# Editing a helical minibinder against an NYN domain

The binder covers an arginine-rich surface of an NYN domain-containing protein from Actinomycetota. This surface runs from a loop bearing leucine and tryptophan, across charged helices, to a strand and a neighbouring loop with accessible backbone groups. The binder has 63 residues and meets the target with two helices.

Target sequence: MLVLVDAPNVRRSLWPNLSPERLVELLARWADAKGVEAIAVFDGPAPEPVAGVEVVGTGAESADDWITRRATQLSEPYVLVTSDRELRERAGGSAKRIIGGGAFARELAALV

Starting binder sequence: SNEEVAHIKAQMEQDKDDHQFDMDWLERRGSSQAAKDQAFKEFVADMTLLNKMLKAAEEAVAQ

Here is the predicted structure of the unmutated complex.
């Protein structure tokens, strides 16, 4: 099972906002606990990946564009994590599940 | 802080919008009534948590 994470959306869903490094650290723990693999997609420079979490820094394109393209290339079930309505419409149609950025961020925060 | 209160209120609005999307999305896929009921149960639990967080943040500001 692959989980596609809109990292800017999840980071902004906590107060104070998560650093990119902290998000990836928590996501790695979460993904290991769930027995899944995750991709955290950022709108620019991204932290180093860790075991079980792929990290993408998109640079010139948006995280939304990257996620949408990756979702169209997948032939297996995936989970989409975002509350961005446009991204949900663009990339959510074939998802097994869609999880809101706020609900997901609070689940990650509970690990600490 | 007033900033934390505003953030929680925005998160409550976001999660209401997410739930509306989720119900429409489940309907479009022909999901079972059980799946819709589960989504509603999860939404109620989420809003209960956010409301508790909001009350705590408002009390902290009032101090």
């Amino acid at each position: 099972m692959l989980v596609l994470v809109d990292a800017p959306n999840v980071r902004r869903s906590l107060w104070p906002n998560l650093s990119p490094e902290r998000l990836v650290e928590l996501l790695a723990r979460w993904a290991d606990a769930k027995g899944v693999e995750a991709i955290a997609v950022f709108d620019g420079p991204a932290p180093e990946p860790v075991a079980g979490v792929e990290v993408v820094g998109t640079g010139a394109e948006s995280a939304d564009d990257w996620i949408t393209r990756r979702a169209t290339q997948l032939s297996e079930p995936y989970v989409l994590v975002t509350s961005d309505r446009e991204l949900r419409e663009r990339a959510g149609g074939s998802a097994k599940r869609i999880i809101g950025g706020g609900a997901f961020a609070r689940e990650l925060a509970a690990l600490v | 802080s007033n900033e934390e209160v505003a953030h929680i209120k925005a998160q409550m609005e976001q999660d209401k919008d997410d739930h509306q999307f989720d119900m429409d999305w489940l309907e479009r896929r022909g999901s079972s009534q059980a799946a819709k009921d589960q989504a509603f149960k999860e939404f109620v639990a989420d809003m209960t948590l956010l409301n508790k967080m909001l009350k705590a943040a408002e009390e902290a500001v009032a101090q």

All structures and binding outcomes here come from a model, and none has been measured. Each mutant is compared with the parent sequence, the best design so far. Residues belong to the binder unless marked as the target's.

## H7F

H7F is predicted to bind more tightly than the starting design. In helix 1, H7 lies against target S13, L14 and W15 and hydrogen-bonds to the backbone of that serine. Phenylalanine gives up the bond but keeps the packing and reaches target R12, while Q14 loses its hydrogen bond to target S83. A nonpolar ring probably suits this hydrophobic patch better. H7F enters the parent sequence.

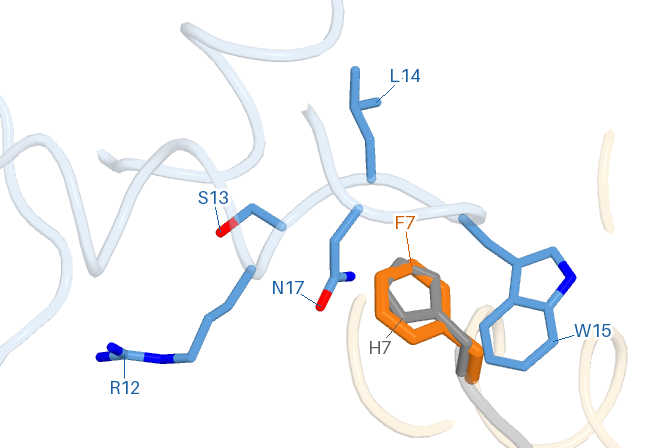
H7F beside target R12, S13, L14 and W15, with the old side chain gray, the new one orange and target residues blue. Throughout, dashed lines are the polar contacts of just the one model drawn; the text counts only contacts that most of the models share.

## Q11M

Q11M is predicted to be tolerated, without advantage, and is not kept. Methionine still touches target S13 but cannot make glutamine's hydrogen bond to target R106. Q14 regains its bond to target S83, which may offset the loss.

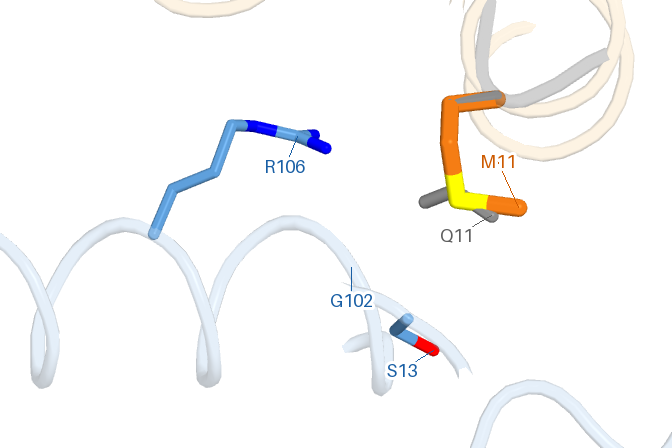
Q11M with target S13, G102 and R106.

## F7L+Q11Y

F7L+Q11Y is inferior by the score. Leucine reaches only target W15, which E3 no longer touches. Tyrosine spreads over target S13, L14 and W15 and bonds to the tryptophan's backbone, but gives up the bond to target R106. Either edit could be responsible.

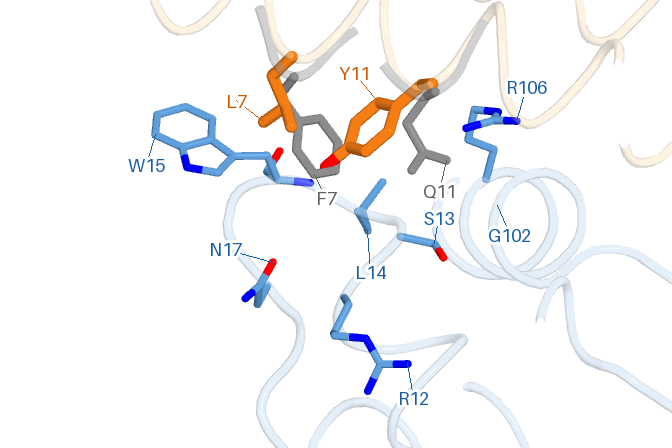
F7L+Q11Y with target R12, S13, L14, W15 and R106.

## F21I

F21I is expected to be a weaker binder. In helix 1, the F21 ring rests against target R85, R88 and E89, whereas isoleucine reaches only the first. D18 also loses its salt bridge to target R88, suggesting that the broad ring helps hold that arginine in place.

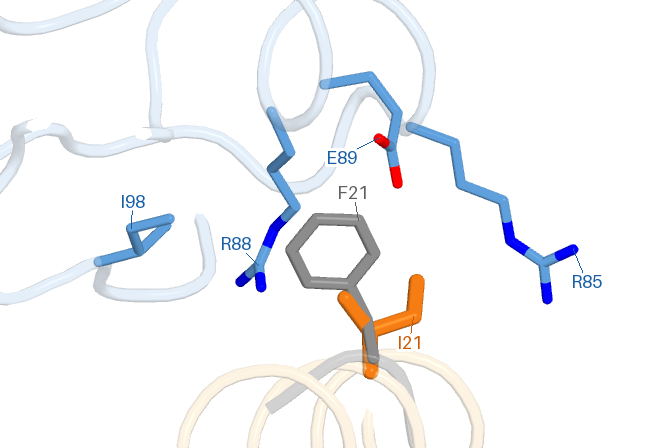
F21I with target R85, R88, E89 and I98.

## F7D+D18E

F7D+D18E is far less likely to bind, by the model. No reliable arrangement of the complex emerges, so the new contacts are unknown. Aspartate puts charge where F7 covers hydrophobic residues, and glutamate lengthens a side chain that links target S83 and R88. Either change could disrupt the fit.

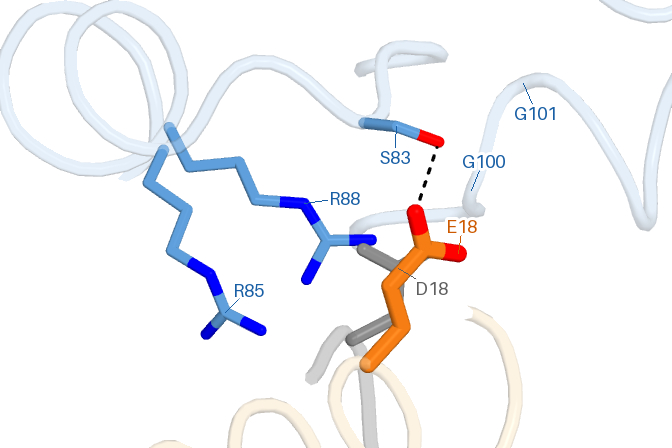
D18E with target S83, R85 and R88.

## L50F

L50F is predicted to be severely damaging. Both residues touch target R106 from helix 2, but with phenylalanine that arginine loses its contacts with Q11 and L49, and F7 parts from target R12. The larger ring may disturb the groups around the arginine.

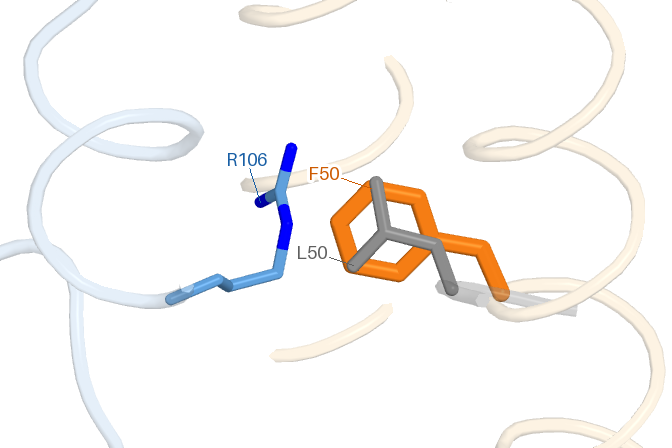
L50F with target R106.

## D18E+D46F

D18E+D46F is far inferior by the score, and the model cannot place this mutant with confidence. In the parent sequence, D18 pairs with target R88, and D46 on helix 2 pairs with target R106. One edit shifts a negative charge and the other removes one. Both mutants containing D18E fare badly, but neither isolates it.

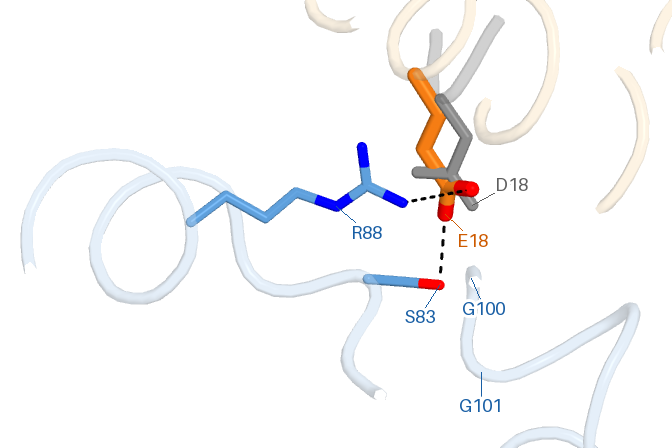
D18E with target S83, R88, G100 and G101.

## R29Y

R29Y is predicted to bind more weakly. Arginine, late in helix 1, hydrogen-bonds to the backbone of target A95. Tyrosine only grazes target G93, and W25 loses contact with target R97. A flexible hydrogen-bond donor seems to suit this loop better than a rigid ring.

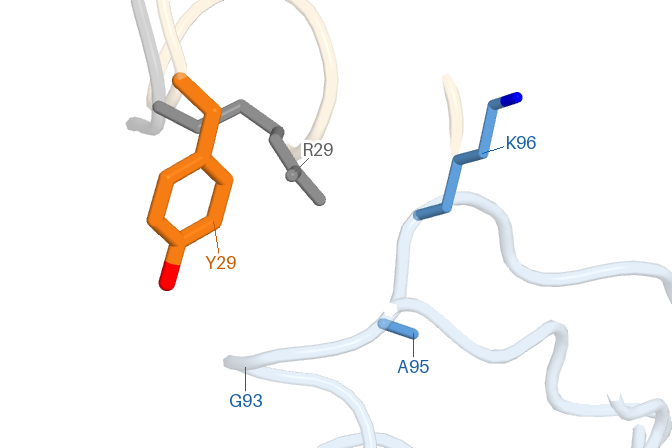
R29Y with target G93, A95 and K96.

## F7M

F7M is expected to be a much weaker binder. Of phenylalanine's four partners, methionine keeps only target W15, and Q11 loses its bond to target R106. Leucine shows the same narrowed contact, so this patch appears to need a flat ring as well as hydrophobicity.

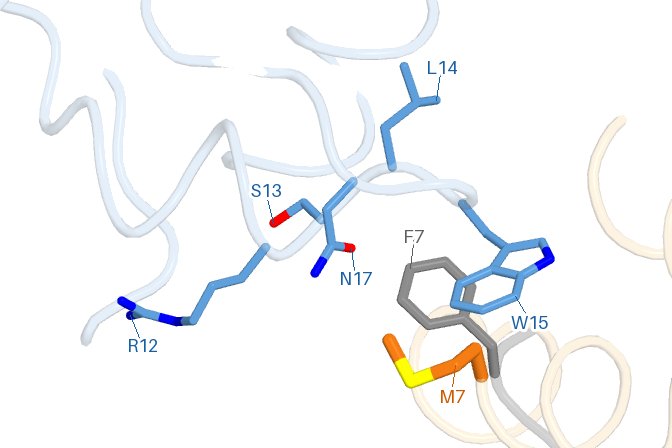
F7M with target R12, S13, L14 and W15.

## E3I+D18T

The model rates E3I+D18T less likely to bind. Isoleucine touches target W15 as glutamate does. Threonine stays against target R88 but loses the salt bridge, along with the hydrogen bond to target S83, which bonds to Q14 instead. The missing charge at position 18 is a plausible cause, though the edits are not separated.

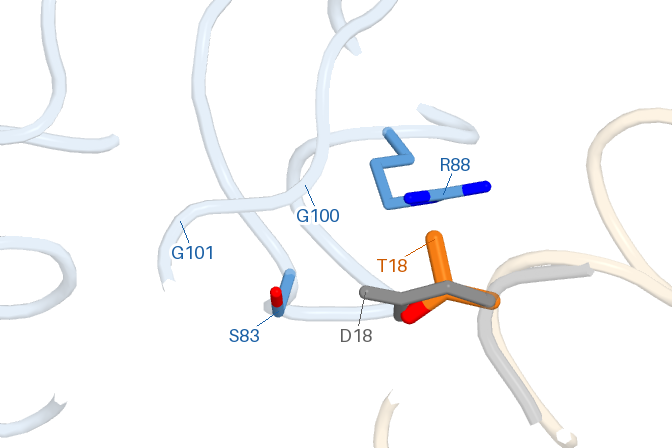
D18T with target S83, R88, G100 and G101.

## Q11W

Q11W is predicted to be highly damaging, and it yields no dependable complex to inspect. Glutamine sits between target S13 and R106, where tryptophan may simply be too bulky.

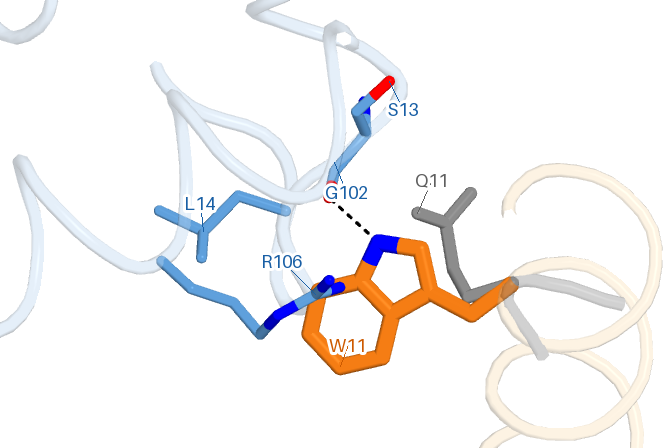
Q11W with target S13, L14, G102 and R106.

## D17S+W25R

D17S+W25R is superior by the score. D17 only brushes target R85, whereas serine makes hydrogen bonds to it, one involving backbone. Arginine at 25 keeps tryptophan's bond to the target G92 backbone and its contact with target I98, but trades packing against target A95 and R97 for a bond to the alanine's backbone. R29 moves its backbone bond from target A95 to G93. The added hydrogen bonds may explain the gain, though neither edit can be credited alone. Both are carried forward.

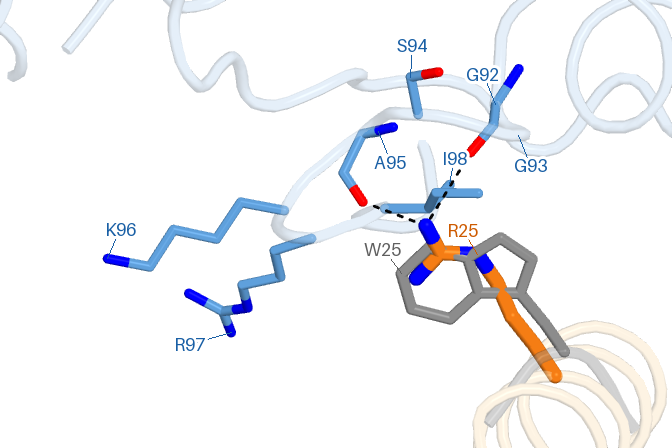
W25R with target G92, A95, R97 and I98.

## L50Y

L50Y is predicted to bind much more weakly. Tyrosine adds a hydrogen bond to target R106, but Q11 and D15 lose their links to that arginine, and E42 loses its salt bridge to target R97. As with L50F, a ring here seems to displace better interactions.

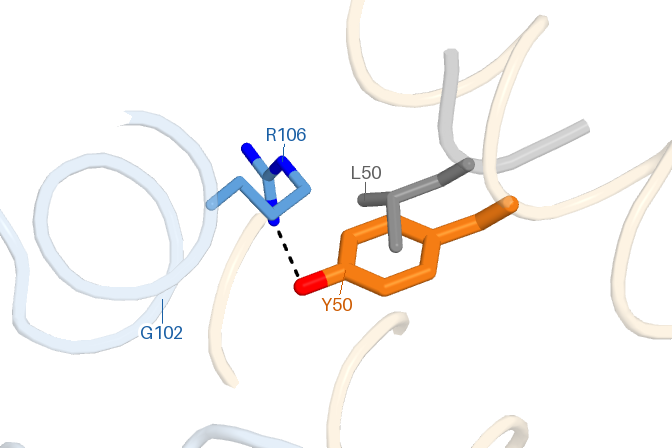
L50Y with target G102 and R106.

## D18S+F21L

By the score, D18S+F21L is greatly inferior. Serine scarcely reaches aspartate's partners, target S83 and R88, and leucine keeps only target R85 of the ring's three contacts. Together the edits strip a charge partner and a packing partner from target R88, which probably explains the drop.

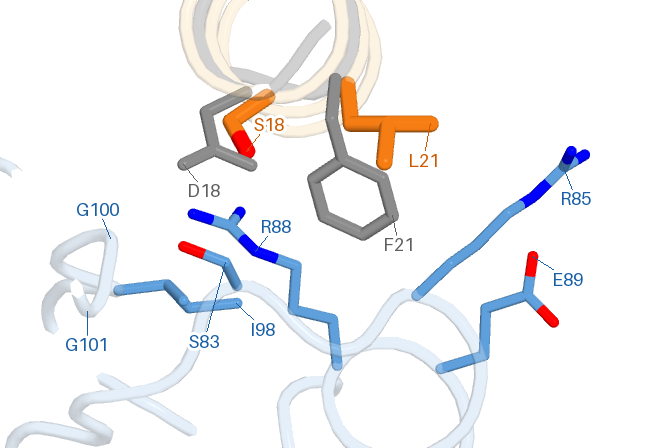
D18S+F21L with target S83, R85, R88 and E89.

## Q14N

Q14N is expected to bind about as well as the parent sequence, which stays unchanged. The shorter amide replaces packing against target S83 with a hydrogen bond. D18 and F21 gain contacts while Q11 and D22 lose some, and these shifts appear to cancel.

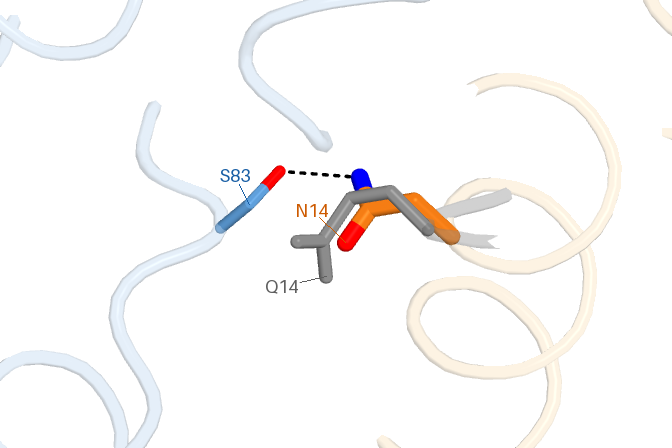
Q14N with target S83.

## R25A

R25A is predicted to be advantageous. Alanine gives up arginine's bonds to the backbone of target G92 and A95 and hardly reaches target I98, so its own contacts do not explain the gain. Elsewhere, D18 adds a backbone hydrogen bond with target R88 and touches target G100, and F21 reaches target I98. D22 loses its salt bridge to target R88, and R29 its bond to target G93. Removing a bulky positive side chain may let helix 1 settle better on this positive surface. The edit is kept.

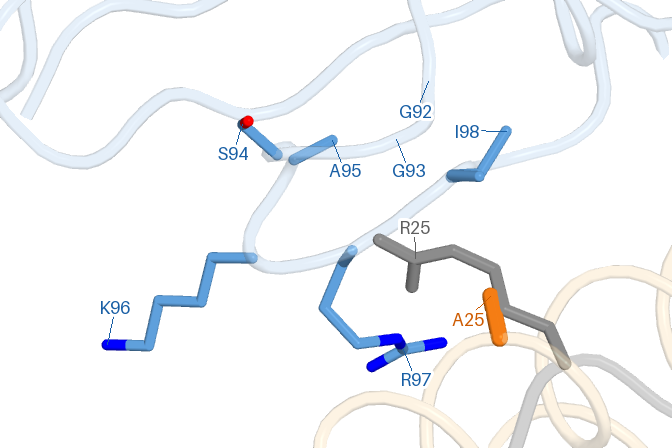
R25A with target G92, A95, R97 and I98.

## D15P+L49A

The model finds D15P+L49A far less likely to bind. Target R106 loses its salt bridge with D15, its packing against L49 and its bond with Q11. Proline barely reaches it, and alanine makes no lasting contact. Proline may also distort helix 1, but the share of each edit is unknown.

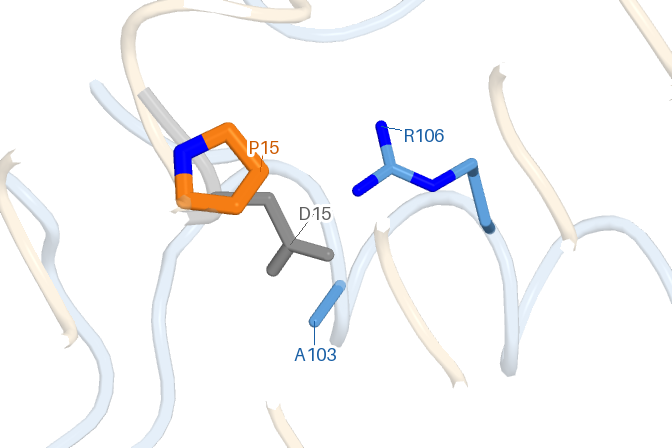
D15P with target A103 and R106.

## L26M+L50T

L26M+L50T is expected to be a far weaker binder. Methionine loses leucine's contact with target R97, while threonine still touches target R106. Q11 loses its bond to target R106, and D18 its salt bridge to target R88. These distant losses suggest a shifted interface, which either edit could cause.

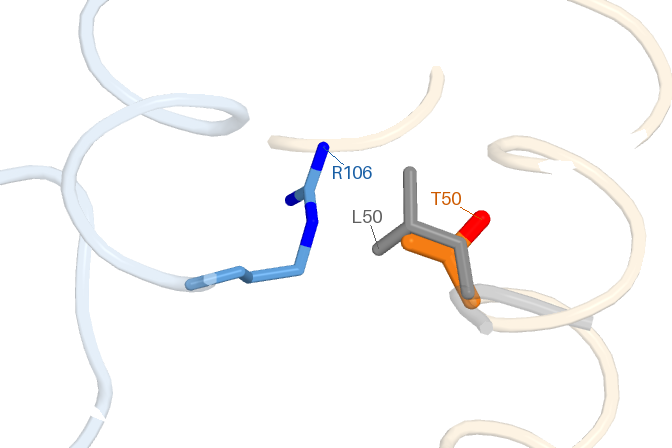
L50T with target R106.

## What this target wants from a binder

The best design is H7F+D17S+W25A, with position 25 reached by way of arginine. It is far superior to the start by the score, and its interface is predicted with confidence.

Final binder sequence: SNEEVAFIKAQMEQDKSDHQFDMDALERRGSSQAAKDQAFKEFVADMTLLNKMLKAAEEAVAQ

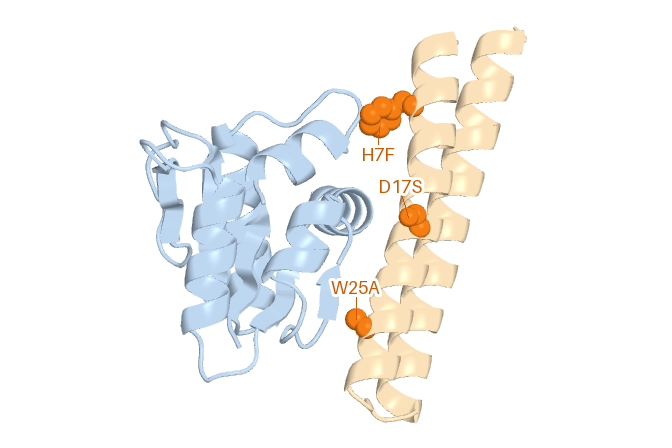
The final complex, with the target pale blue, the binder pale orange and side chains that differ from the start as orange spheres.

The predictions favor two aromatic anchors on helix 1: F7 against target S13, L14 and W15, and F21 against target R85, R88, E89 and I98. They also favor acidic partners for the target's arginines, with D18 at target R88, D15 and D46 at target R106, and D22 and E42 at target R97. Q11, L49 and L50 complete the group around target R106, while R29 bonds to the target's loop backbone. Alanine is preferred to arginine at 25, and serine fits at 17, although it is never tested alone. Methionine at 11 and asparagine at 14 are tolerated.

The predictions argue against aliphatic replacements for either anchor, rings at 29 or 50, and tryptophan at 11. Replacing D18 and placing proline at 15 also look unfavorable, though that evidence comes only from paired edits.